Design review of a nanobody against a cysteine rich repeat-containing protein from Pontibaca methylaminivorans

Target sequence: MSAFPNFSTKASKVRVVSTVILFFCAASTIQAQEITLTERAAEAYQLCSTNSHLDGLDCNCIAQGFMAFDAKQPENSVVNIFDEFMRTDITECVVPEKIRAKAVGRCMEAVPYGRVPNSRNLSEEELCSCIGDEALKEALAGNPVGAGLSSAAILACGT

Starting nanobody: QVQLQESGGGSVQAGGSLKLSCAASGRTISTYTIGWFRQAPGQDREFVATIDWGGYAFYADSVKGRFTISRDNAKNTGYLQMNSLKPEDTAVYYCAAGYFGVYFFEDDYDYWGQGTQVTVSS

Predicted complex (target, then binder):
Amino acid sequence: MSAFPNFSTKASKVRVVSTVILFFCAASTIQAQEITLTERAAEAYQLCSTNSHLDGLDCNCIAQGFMAFDAKQPENSVVNIFDEFMRTDITECVVPEKIRAKAVGRCMEAVPYGRVPNSRNLSEEELCSCIGDEALKEALAGNPVGAGLSSAAILACGT
Amino acid sequence: QVQLQESGGGSVQAGGSLKLSCAASGRTISTYTIGWFRQAPGQDREFVATIDWGGYAFYADSVKGRFTISRDNAKNTGYLQMNSLKPEDTAVYYCAAGYFGVYFFEDDYDYWGQGTQVTVSS
């Protein structure tokens, strides 16, 4: 009896040390997997919240969606799993007024430098309002458009 | 996470051509927008060209018709073909990568190369 569980118990100090070592090793292994999953979700939040191209998204929504997506992937998927998630339908995480406002703002910054095609001779306000509306439309359709300009919106509005 | 390395810079006479490469490592860049910027001595870094993940390219007016940006996702590499080079094209050229979208400004890009010198003599 004392031989089997005994060094953890009889050496209450040895059991505590062994239990602490076993807990530390097992906790480190279990916590490493939990930390890896939690750390990946925290990484998704950080990628979203610190990237100005994604500030049109609700980053808590993105992190939650990423956790659900990641949990469904085969083990040892080593590809950039966050990028794969961002290609899925994330429309529930879109913040419409932020998406539109950012696209309008980037357009207004770019037009004076001749960087936005305008073969239709729209006014700056008309062109950038069109681009903002189209960028939001693309984001709500589930296309991977951050808070920056969309090539589809630029082409639809300026050519 | 993404590391970018430019190559292909050098010296050429006006009217000559150079092709810059931007090799990426650490991650596949197929879902990233690639940009090229340049900085002449004493100048701010300026936009040259960008190509989104779908292959749509946009250029600064000063290089339209002379420069062509492209990408080869299988090689994880972006390119800038520079033709009809002029002395005012002399600069350090930087490649950059950003997440989705079309980006004309340097603060839109998350990852940057170290730069490669291009010198165009008269």

Residues are numbered sequentially along each chain, not by an antibody scheme. All structures and binding outcomes here come from computation, and none has been measured.

The site spans helices and loops of the target. On one side, the binder's Y99 in CDR3 lies against target L54, F82 and D83, with CDR1 alongside. On the other, CDR3 residues V102 and F104 meet a largely nonpolar patch around target A110, L149 and I154, while CDR2 rests by target S151. The starting design is the first lead, and each variant is built on the current lead.

1. With Y99->E and V102->Y in CDR3, the binder appears to fall far behind the current lead. No reliable pose emerges. Y99 hydrogen bonds to target D83, which a glutamate would probably repel. V102 sits against target L149, S151 and I154, where a tyrosine may not fit. Either change could be responsible.

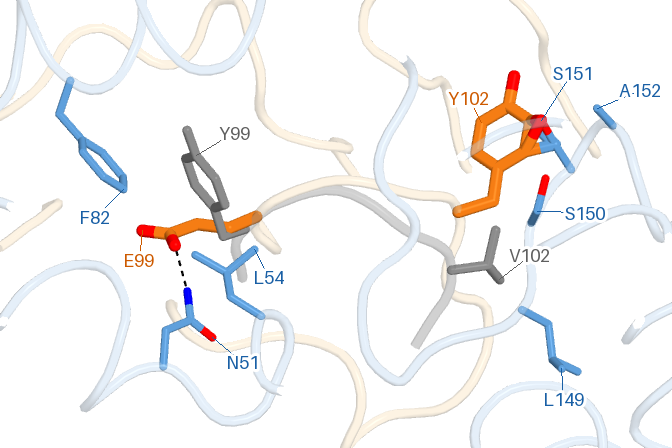
Y99->E and V102->Y near target L54, F82, L149 and S151, with old side chains gray, new ones orange and target residues blue. Each close-up shows one of several predicted models, with close polar atoms joined by dashes; the text counts only contacts that most of the models share.

2. Applied together, T31->S in CDR1 and F100->L in CDR3 are predicted to be roughly neutral for binding. S31 hydrogen bonds to target R87 where T31 bonded to target D83. L100 keeps target P144 but loses M86. Both smaller side chains seem tolerated, and the current lead stands.

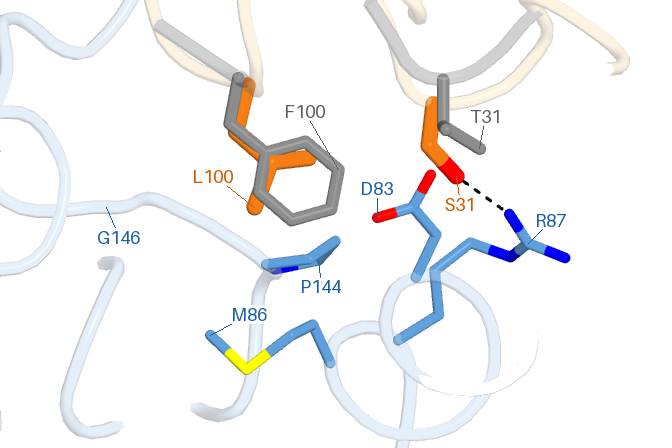
T31->S and F100->L with target D83, M86, R87 and P144.

3. If CDR3 is changed by D107->Y, the binder is expected to bind about as strongly. A salt bridge with target R106 gives way to a hydrogen bond with target E109, suggesting that this charge pair is replaceable. The change is not kept.

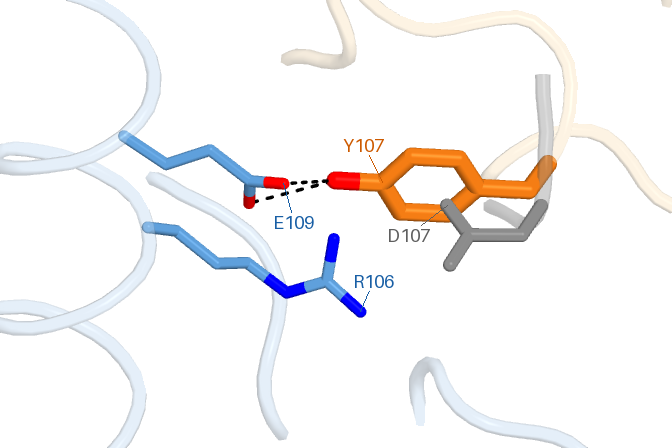
D107->Y with target R106 and E109.

4. According to the prediction, the F104->Y variant binds worse than the current lead. The CDR3 ring still touches target A110, R115, L149 and I154, and it adds a hydrogen bond to the backbone of target R115. These contacts do not explain the loss, although burying a hydroxyl among nonpolar groups may cost more than the bond repays.

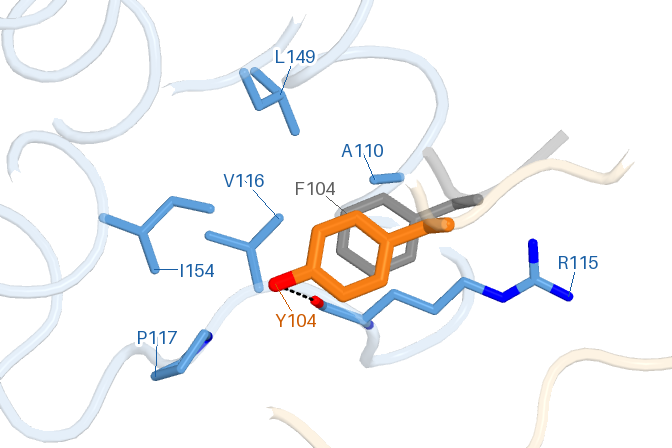
F104->Y with target A110, R115, L149 and I154.

5. With F100->L and F105->L in CDR3, the binder appears to outbind the current lead, and both changes carry forward. L100 trades target M86 for V145. L105 keeps target E109 and A110 and also reaches Y113 and R115, so a branched side chain may fit there better than a flat ring. The binder's Y103 gains a hydrogen bond to target H53, while its D107 loses the salt bridge. Variant 2 hints that F100->L adds little, but neither change is tested alone.

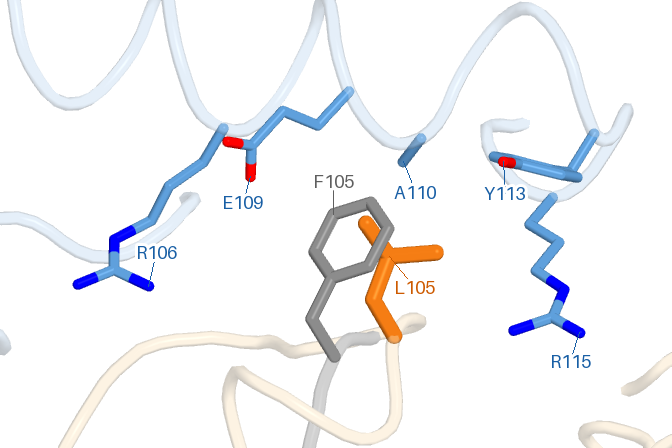
F105->L with target E109, A110, Y113 and R115.

6. The CDR3 change G98->A is predicted to benefit binding, and this variant becomes the current lead. Glycine and alanine both only graze target H53, so contacts offer little explanation. Alanine allows fewer backbone conformations and may steady the base of the loop.

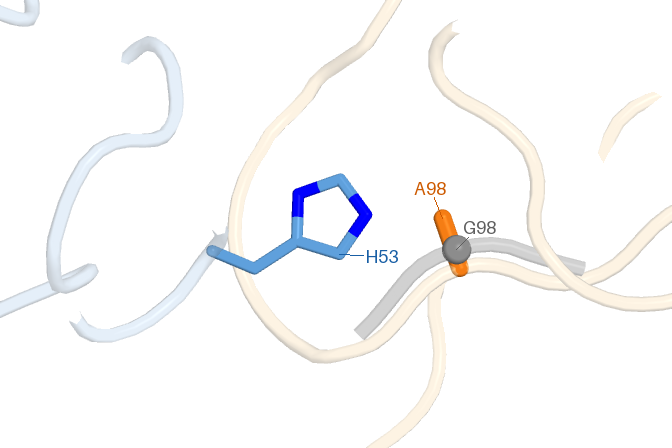
G98->A beside target H53.

7. Given R27->N in CDR1 and W53->D in CDR2, the binder is expected to bind less strongly. R27 has a hydrogen bond to target N80 and a salt bridge with D83, but N27 hardly reaches either. W53 rests on target R87, whereas the aspartate finds no lasting partner. The binder's Y99 also loses its hydrogen bond to target D83. Both replacements may simply be too short.

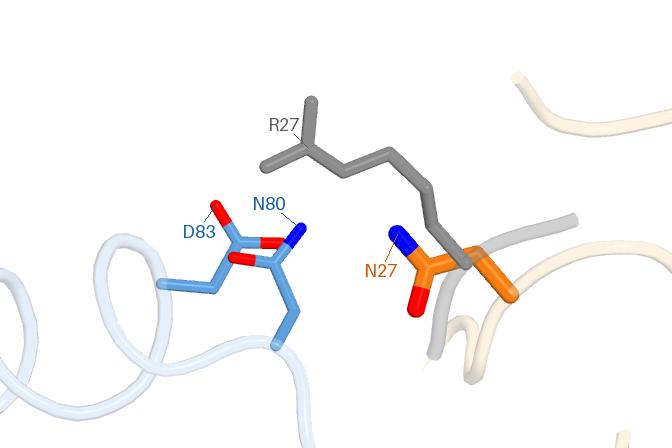
R27->N with target N80 and D83.

8. The variant with F58->S in CDR2 and Y99->F in CDR3 is predicted to bind far worse than the current lead. Serine gives up all of F58's packing on target P117, S151, I154 and L155. Without a hydroxyl, F99 cannot make the bond to target D83 and retains only target L54 and M86. Both sides of the interface suffer, so the blame cannot be divided.

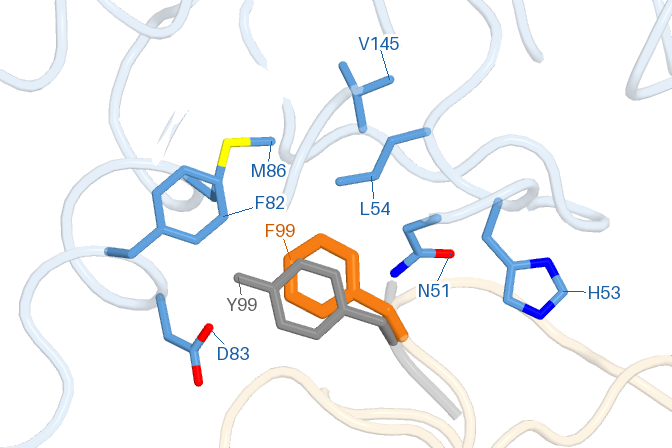
Y99->F with target H53, L54, F82, D83 and M86.

9. With G101->K and F104->E in CDR3, the binder appears to underperform the current lead by a wide margin. The model cannot place it with confidence. G101 lies near target V145, G148 and L149, perhaps with no room for lysine. Glutamate at 104 would put a charge against the nonpolar target residues A110, V116, L149 and I154.

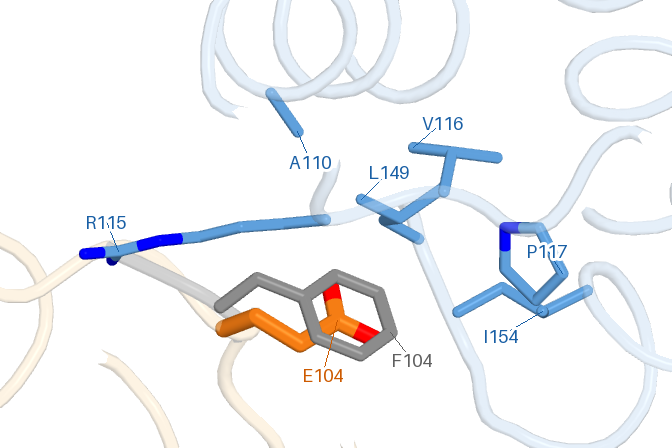
F104->E with target A110, R115, V116, L149 and I154.

10. Applied to CDR2, G54->K and Y56->A are predicted to improve binding, and both join the current lead. K54 hydrogen bonds to target N143, where glycine had no stable contact. A56 gives up the tyrosine's packing on target S151 and L155, so that ring appears dispensable. The binder's T31 also gains a hydrogen bond to target R87. The lysine's reach is a plausible source of the gain, but it is not isolated.

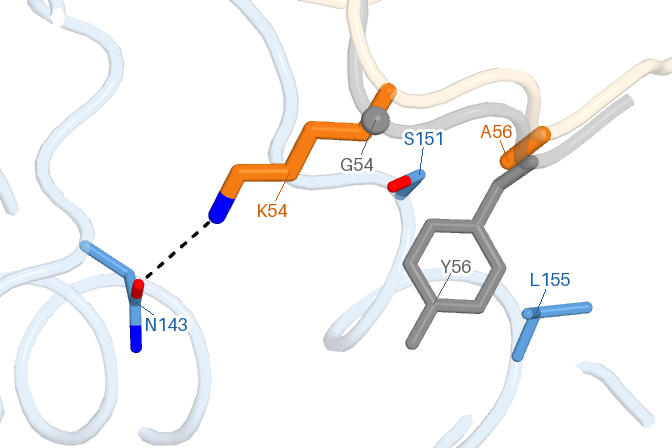
G54->K and Y56->A with target N143, S151 and L155.

11. If CDR3 takes Y99->L and F104->L, the binder is expected to bind much less strongly. L99 loses the hydrogen bond to target D83 and the packing on H53 and M86. L104 keeps its backbone bond to target R115 but no longer reaches A110, P117 or I154. Leucine seems too small to replace at least one of these rings.

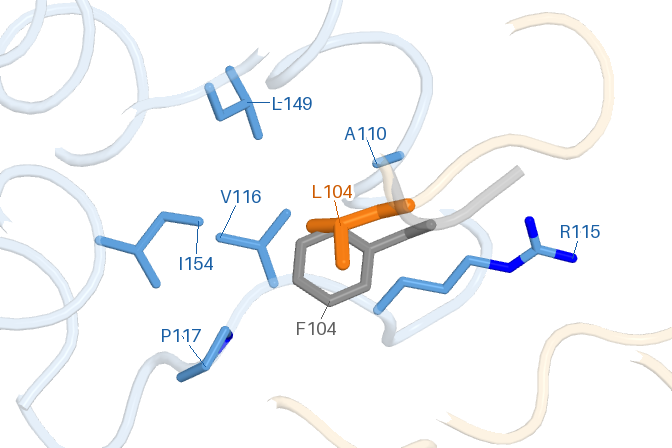
F104->L with target A110, R115, P117 and I154.

12. According to the prediction, the variant with W53->V in CDR2 and L105->F in CDR3 binds far worse than the current lead. V53 loses hold of target R87, and F105 loses target R115. The binder's T31 and K54 also lose their hydrogen bonds to target R87 and N143, suggesting a shift of CDR1 and CDR2.

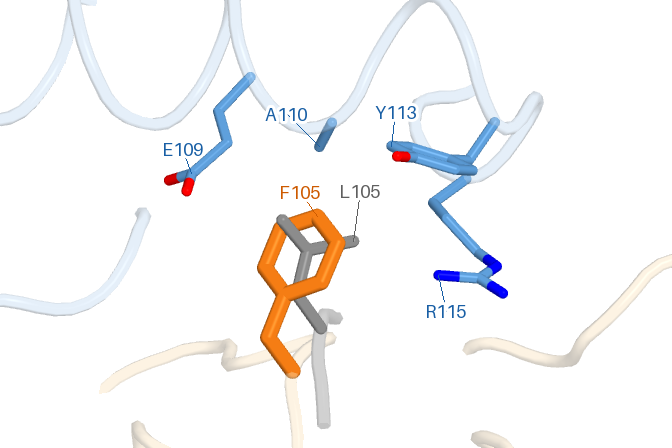
L105->F with target E109, A110, Y113 and R115.

13. With L100->V and D108->L in CDR3, the binder appears much weaker than the current lead. Its pose is uncertain. L100 only brushes the target, whereas D108 forms a salt bridge with target R106, despite the nearby like charge of target E109. Losing that bridge is the more obvious cost, though valine's branching could also strain the loop.

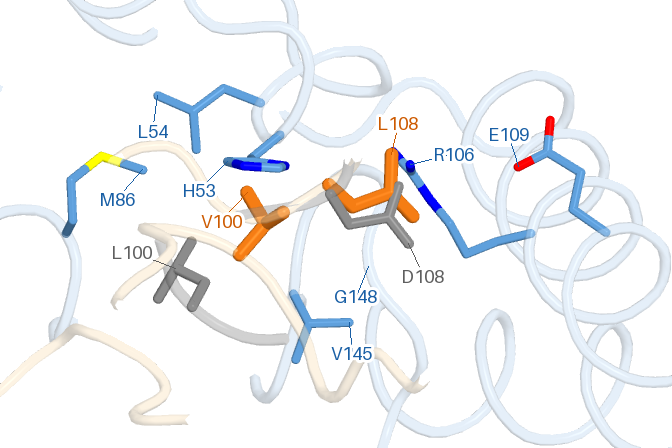
L100->V and D108->L, laid onto the earlier design's pose, with target H53, M86, R106 and E109.

14. Together, the CDR3 reversions A98->G and L105->F are predicted to be strongly detrimental to binding. A98 by now packs against target H53, and glycine largely gives this up. F105 touches the same target residues as leucine, while the binder's T31 and W53 lose contacts around target R87. The result agrees with variants 5 and 6, though local contacts hardly account for its size.

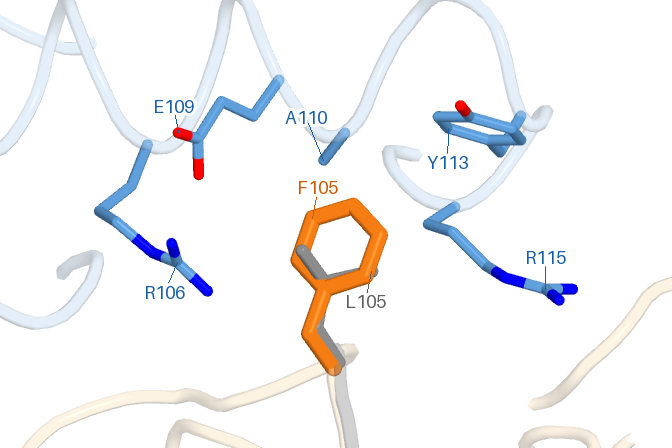
L105->F with target R106, E109, A110, Y113 and R115.

15. Given D52->N and K54->S in CDR2, the binder is expected to bind far less strongly. No trustworthy pose results. D52 hydrogen bonds to target S151, and an amide may be a poorer acceptor than the carboxylate. Serine is probably too short to reach target N143. Earlier leads dock with glycine at 54, which casts suspicion on D52->N without proving it.

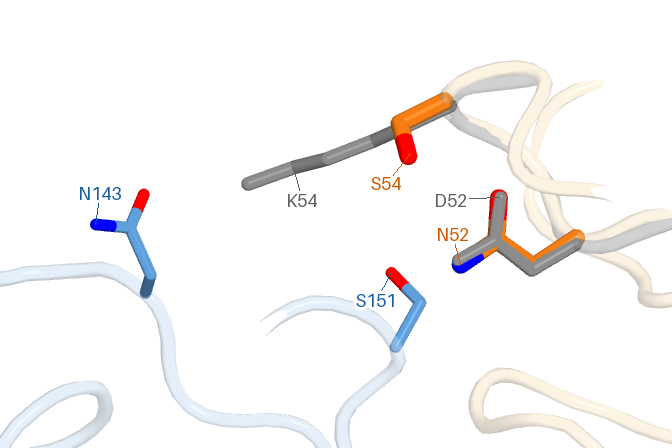
D52->N and K54->S, laid onto the earlier design's pose, with target N143 and S151.

16. The variant with S30->M in CDR1 and A56->S in CDR2 is predicted to bind about as well as the current lead. M30 settles against target R87 and S56 hydrogen bonds to target S151, while the binder's D108 loses packing on target R106. The added contacts bring no net gain, and neither change is kept.

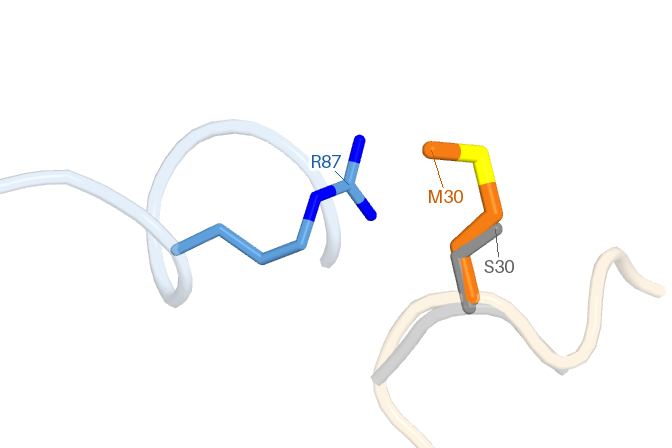
S30->M beside target R87.

17. With A98->P and Y99->R in CDR3, the binder appears to trail the current lead badly. P98 loses target H53 and may distort the loop. R99 forms a salt bridge with target D83 but leaves H53, L54 and M86, and the binder's R27 loses its own bridge to target D83. The new charge pair seems to replace an old one at the expense of packing.

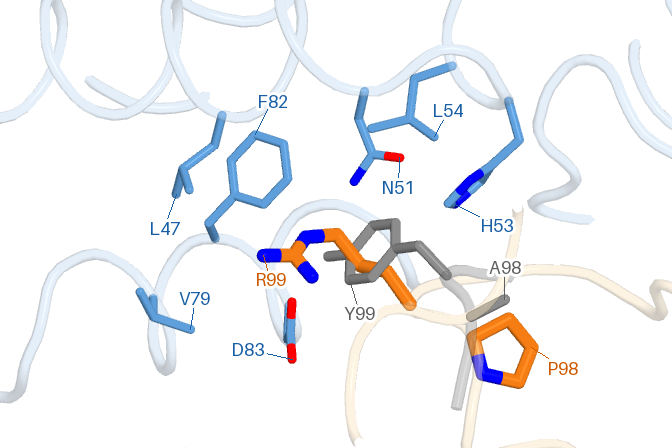
A98->P and Y99->R with target H53, L54, F82 and D83.

The best design overall is variant 10, which carries G54->K, Y56->A, G98->A, F100->L and F105->L. It is predicted to bind far better than the start, with a confidently modelled interface.

Final nanobody: QVQLQESGGGSVQAGGSLKLSCAASGRTISTYTIGWFRQAPGQDREFVATIDWKGAAFYADSVKGRFTISRDNAKNTGYLQMNSLKPEDTAVYYCAAAYLGVYFLEDDYDYWGQGTQVTVSS

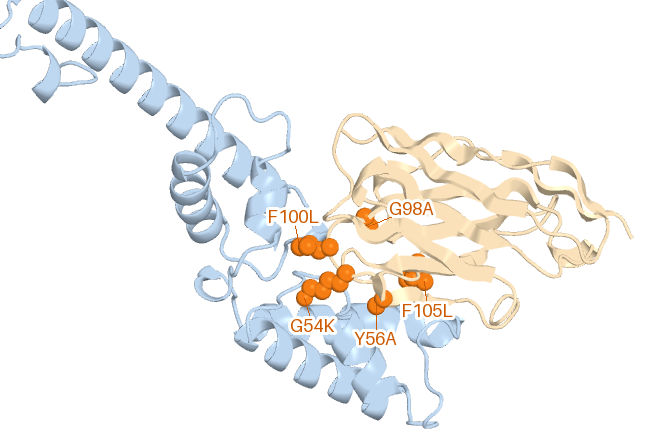
The final complex, with the target pale blue, the binder pale orange and side chains that differ from the start as orange spheres.

For this target, the predictions favor an interface carried by CDR3. Position 99 suits tyrosine, which packs on target H53, L54 and M86 while bonding to D83. Position 104 suits phenylalanine, broad and nonpolar against target A110, V116, P117, L149 and I154. Alanine is favored at 98 and probably leucine at 105. V102 pairs its backbone with target L149, and D108 supplies an acid for target R106.

Around that core, the predictions favor keeping R27 by target D83, W53 on target R87, D52 at target S151, K54 toward target N143 and F58 on the nonpolar patch. Much of this evidence comes from paired changes. Positions 30, 31, 56, 100 and 107 look more forgiving. The predictions argue against charged or smaller side chains at 99 and 104, a hydroxyl at 104, and giving up packing merely to add a polar bond.